# Designing a minibinder against a TfoX N-terminal domain-containing protein

Target sequence: MPATIRNSLLWIFDAFERDATYIRRRMFGCDAAYIDGLLCLVAADREKPWNGLLVCTSRERHAALIDEIPALQPHPVLGKWLYVAQESPDFEAVAEQLTALVLARDPRVGVEPKPRKPAAKRAMRAPRSSKH

Starting binder sequence: QEFESEKEYRKEFEEYKEEFEDDLEEFEEFLEENGASKSEEKIYEEKYEAFLSKASENKLSKEELFDIYEKVTSALYKLMEAIAKKQ

All structures and outcomes here are computed rather than measured, so real binding may differ.

## 1. p.Lys11Glu

Variant p.Lys11Glu, modelled against the target, shows essentially no change in affinity. The substitution reverses a charge in binder helix 1, but neither side chain makes lasting contact with the target. The parent sequence, meaning the best design so far, remains the starting binder.

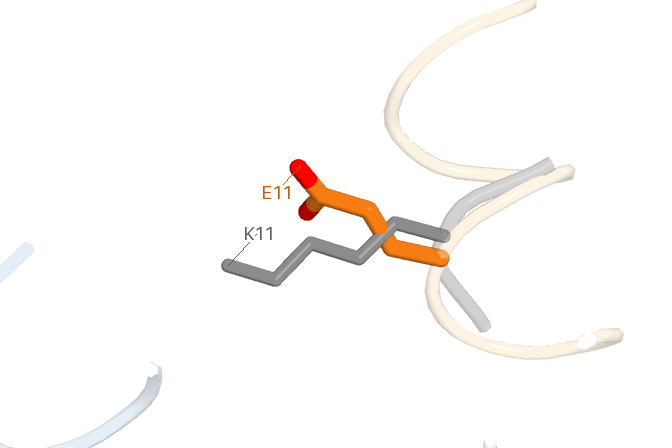
Close-up of p.Lys11Glu with the old binder laid onto the new pose, old side chain gray and new orange; target residues, blue in close-ups, are too distant to appear here. These views use one predicted model apiece and draw its polar contacts as dashes; the text counts only contacts that most of the models share.

## 2. p.Glu29Asp

Under p.Glu29Asp, predicted binding is unaffected. In helix 1, both glutamate and the shorter aspartate rest against target Lys114 and form a salt bridge with it. A flexible lysine can probably accommodate either length. Glu29 stays.

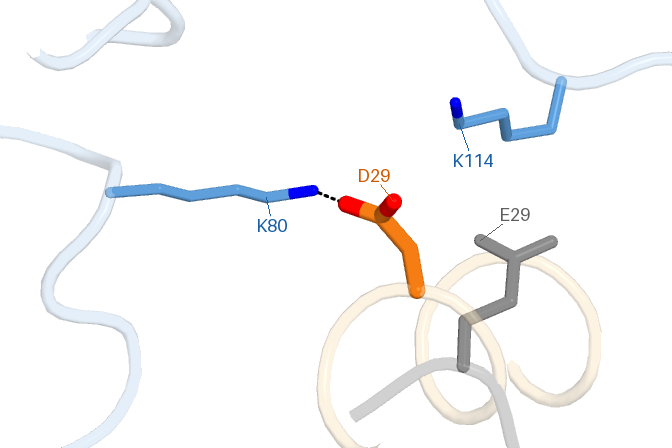
Substitution p.Glu29Asp with target Lys80 and Lys114.

## 3. p.Tyr69Met

The expected effect of p.Tyr69Met is that binding gets weaker. Binder Tyr69, in helix 3, lies against target Ile5 and hydrogen-bonds to target Arg26. Methionine, lacking both ring and hydroxyl, keeps neither contact.

The pose shifts, and binder Glu19 loses its interactions with target Arg26 and Gly29. Binder Asp23, Phe27 and Phe66 gain packing against target Met27, Phe28 and Pro2, respectively, apparently too little to compensate. Tyr69 stays.

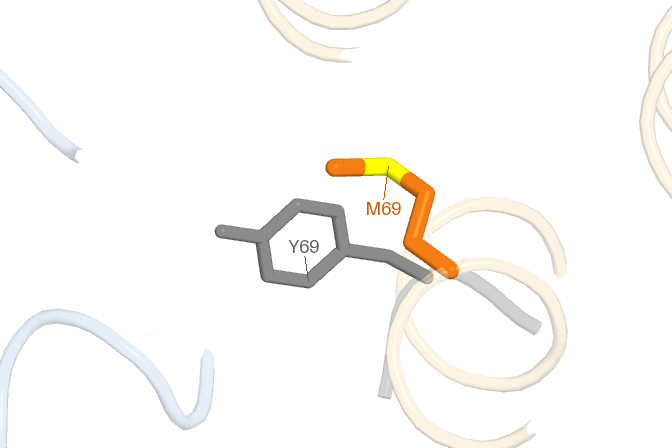
Substitution p.Tyr69Met, with the old binder overlaid on the new pose and no target residue in range.

## 4. p.Glu25Phe

Following p.Glu25Phe, the modelled complex shows about the same binding. Glu25, in binder helix 1, touches target Lys117, while phenylalanine also reaches target Lys114 and Pro115. Broader contact need not bring a benefit, and the substitution is not kept.

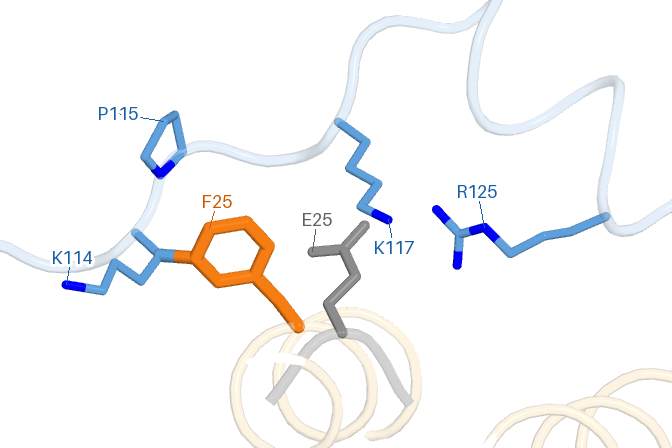
Substitution p.Glu25Phe with target Lys114, Pro115, Lys117 and Arg125.

## 5. p.Met80Val

Once p.Met80Val is in the sequence, affinity is predicted to be much lower. From helix 3, methionine reaches the target's aromatic Phe28 and Trp50, whereas valine meets only target Val77. The short, branched side chain probably cannot fill the space beside Phe28.

The binder also moves: its Glu19, Asp22 and Phe30 lose interactions with target Gly29, Arg25 and Leu78, respectively, although its Glu25 gains a backbone hydrogen bond to target Lys114. Met80 stays.

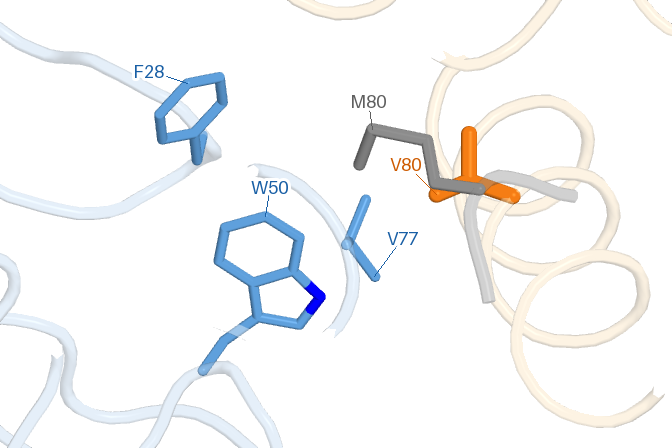
Substitution p.Met80Val with target Phe28, Trp50 and Val77.

## 6. p.Tyr77Leu

Variant p.Tyr77Leu, modelled against the target, shows a gain in affinity. At this helix 3 position, leucine preserves tyrosine's packing against target Phe28, Arg46 and Trp50 but gives up a hydrogen bond to the Phe28 backbone. Nearby, binder Ser74 gains a hydrogen bond to target Arg46.

A smaller nonpolar side chain may fit this patch better, and since polar groups must shed water to pair up, the lost bond may have been worth little. Leu77 enters the parent sequence.

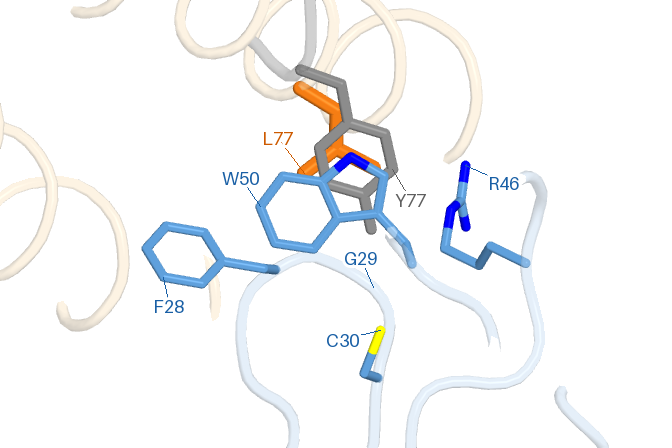
Substitution p.Tyr77Leu with target Phe28, Gly29, Cys30, Arg46 and Trp50.

## 7. p.Phe30Arg

Under p.Phe30Arg, predicted binding is worse. Binder Phe30, in helix 1, covers Val77 and Leu78 in a target loop, while arginine retains only Leu78. A charged group is probably a poor replacement for a ring against these hydrophobic residues. Phe30 stays.

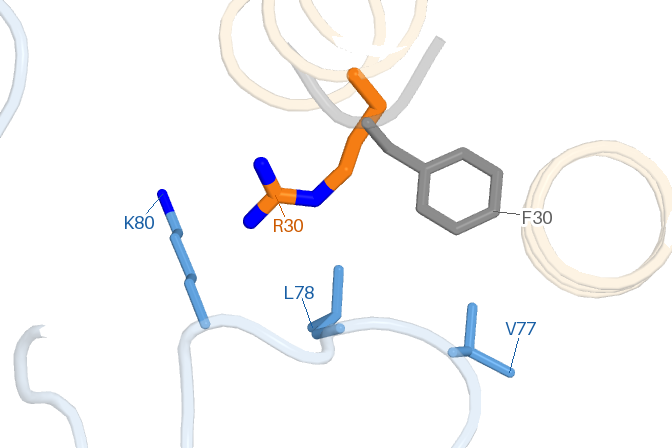
Substitution p.Phe30Arg with target Val77, Leu78 and Lys80.

## 8. p.Gln87Asn

The expected effect of p.Gln87Asn is that binding gets neither stronger nor weaker. At the binder's C-terminus, neither amide engages the target consistently. The parent sequence keeps Gln87.

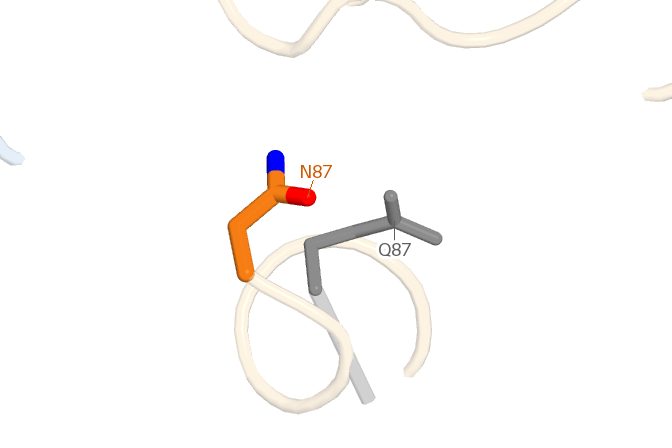
Substitution p.Gln87Asn, with no target residue near enough to draw.

## 9. p.Glu25Phe

Following p.Glu25Phe, now alongside Leu77, the modelled complex shows essentially unchanged binding. In this parent sequence, binder Glu25 lies against target Arg116 and Lys117, hydrogen-bonds to the Lys117 backbone and forms a salt bridge with target Arg122. Phenylalanine exchanges all this for packing against target Lys114 and Pro115, apparently an even trade. Glu25 stays.

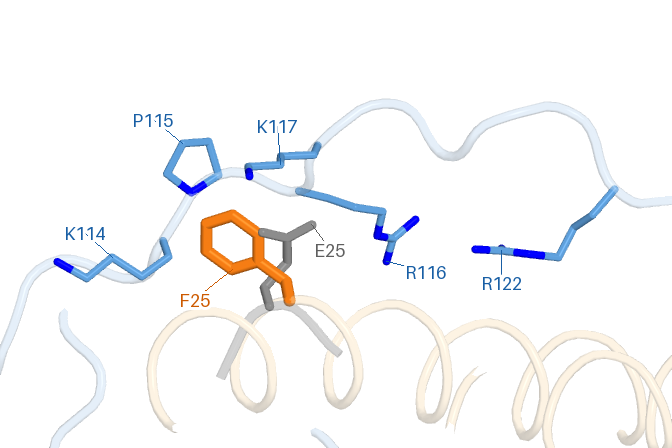
Substitution p.Glu25Phe with target Lys114, Pro115, Arg116, Lys117 and Arg122.

## 10. p.Leu24Gly

Once p.Leu24Gly is in the sequence, computed affinity is about the same. Removing this helix 1 side chain ends its contact with target Arg122, suggesting that the contact contributes little. Glycine generally destabilizes helices, though no cost is evident here. Leu24 is retained.

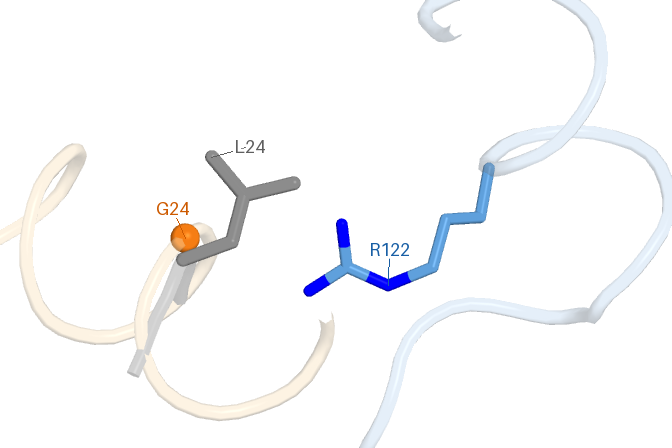
Substitution p.Leu24Gly with target Arg122.

## 11. p.Glu81Gln

Variant p.Glu81Gln, modelled against the target, shows no appreciable change in affinity. Binder Glu81, in helix 3, hydrogen-bonds to target Trp50 and touches target Val77. Neutral glutamine loses the bond, keeps Val77 and adds target Pro49, so the charge seems dispensable. The substitution is not carried forward.

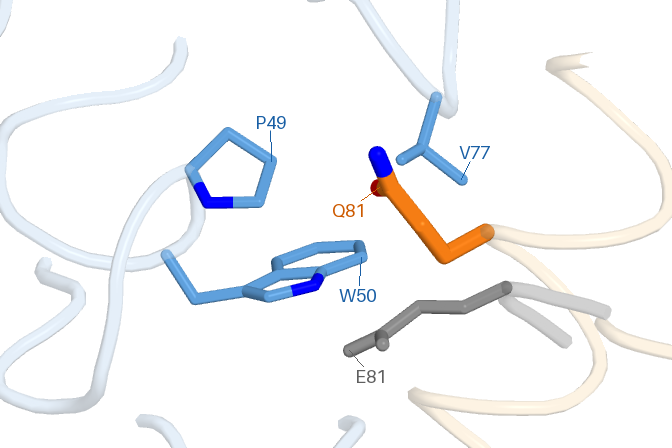
Substitution p.Glu81Gln with target Pro49, Trp50 and Val77.

## 12. p.Lys78Leu

Under p.Lys78Leu, predicted binding is unaffected. Despite their opposite charges, Lys78 in binder helix 3 only grazes target Glu47, so there is probably little to lose. Leucine finds no stable partner, and Lys78 stays.

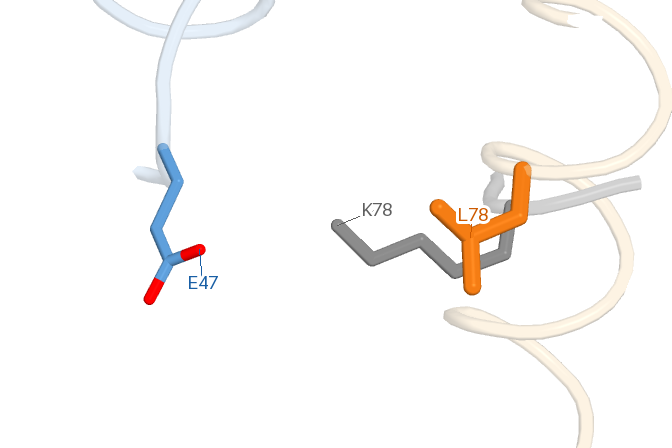
Substitution p.Lys78Leu with target Glu47.

## 13. p.Glu25Tyr

The expected effect of p.Glu25Tyr is that binding stays much as it is. Like phenylalanine, tyrosine settles against target Lys114 and Pro115, giving up glutamate's interactions with target Arg116, Lys117 and Arg122. This stretch seems to accept charge pairing and ring packing about equally. Binder Glu25 remains.

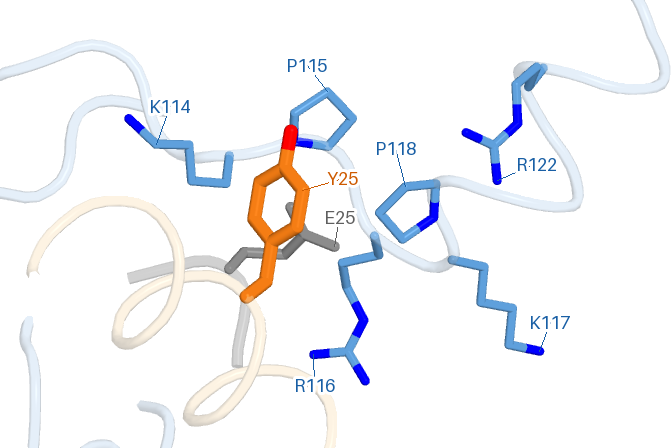
Substitution p.Glu25Tyr with target Lys114 through Pro118, and Arg122.

## 14. p.Glu26Asp

Following p.Glu26Asp, the modelled complex shows improved binding. Both acids pack from helix 1 against target Phe28, but aspartate adds a salt bridge to target Arg116. The pose adjusts: binder Asp22 gains packing and a backbone hydrogen bond with that arginine, and binder Glu12 bonds to the backbone of target Ala3.

The shorter acid may help seat Arg116 against the helix. The gains appear to outweigh two losses, binder Glu19's hydrogen bond to target Gly29 and binder Met80's contact with target Trp50. Asp26 joins Leu77 in the parent sequence.

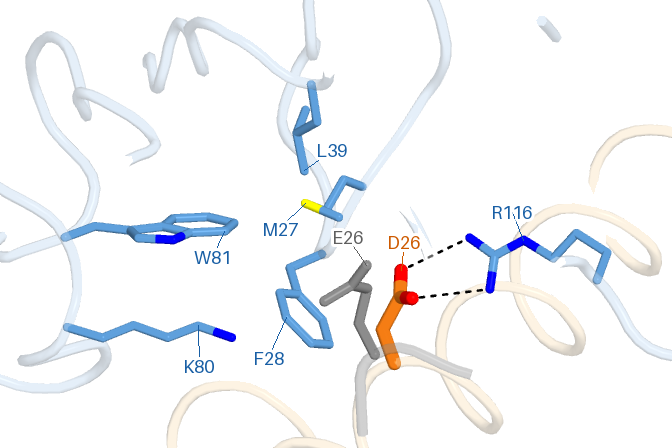
Substitution p.Glu26Asp with target Met27, Phe28, Leu39, Lys80, Trp81 and Arg116.

## 15. p.Ser74Asn

Once p.Ser74Asn is in the sequence, affinity is predicted to be about unchanged. Serine and asparagine both hydrogen-bond from helix 3 to target Arg46, so either small polar residue seems adequate. Ser74 stays.

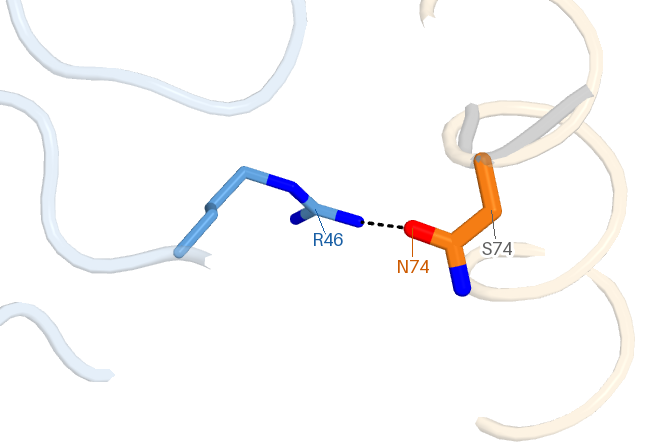
Substitution p.Ser74Asn with target Arg46.

## 16. p.Asp23Tyr

Variant p.Asp23Tyr, modelled against the target, shows a loss in affinity. Binder Asp23, in helix 1, touches target Phe28 and hydrogen-bonds to its backbone. Tyrosine spreads across target Arg26, Met27 and Phe28, bonding to the Gly29 backbone instead.

Further along, binder Glu25 and Glu28 lose their hold on target Lys117. The bulky ring may therefore cost both a well-placed hydrogen bond and interactions beyond its own site. Asp23 stays.

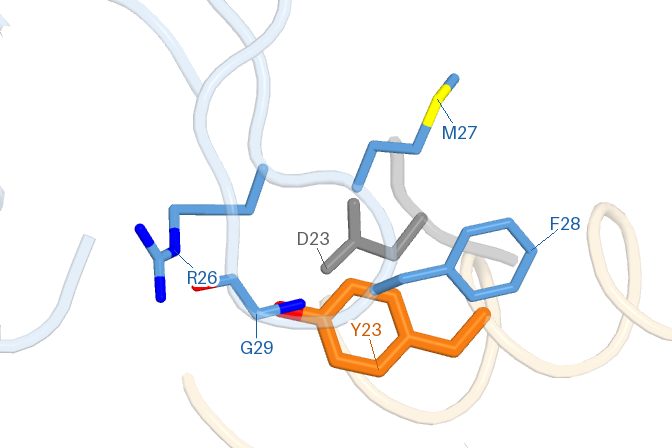
Substitution p.Asp23Tyr with target Arg26, Met27, Phe28 and Gly29.

## What this target wants from a binder

The best design carries p.Glu26Asp and p.Tyr77Leu. It is predicted to bind far better than the starting binder, and its interface is modelled with confidence.

Final binder sequence: QEFESEKEYRKEFEEYKEEFEDDLEDFEEFLEENGASKSEEKIYEEKYEAFLSKASENKLSKEELFDIYEKVTSALLKLMEAIAKKQ

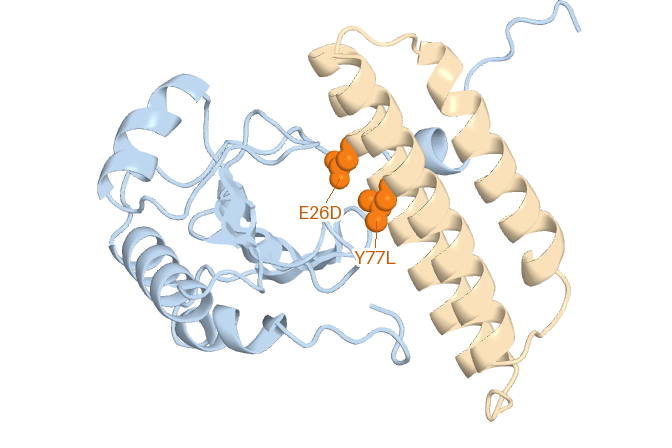
The final complex, with the target pale blue, the binder pale orange and the side chains from p.Glu26Asp and p.Tyr77Leu as orange spheres.

The predictions favor hydrophobic packing around target Phe28, supplied by binder Leu76, Leu77 and Met80. Leucine is preferred to tyrosine at binder position 77, and methionine is strongly preferred to valine at 80. Binder Phe30 extends the nonpolar surface to target Val77 and Leu78, while binder Tyr69 combines packing against target Ile5 with a hydrogen bond to target Arg26.

They also favor short acids in helix 1: Asp23 for the target's Phe28 backbone and Asp26 for target Arg116. Neighboring binder acids at 19, 22, 28 and 33 pair with basic target residues, though their individual worth is untested. Binder positions 11, 24, 25, 29, 74, 78, 81 and 87 tolerate the substitutions tried, with no predicted gain.

On these predictions, the binder choices to avoid are valine at 80 above all, along with arginine at 30, methionine at 69 and tyrosine at 23.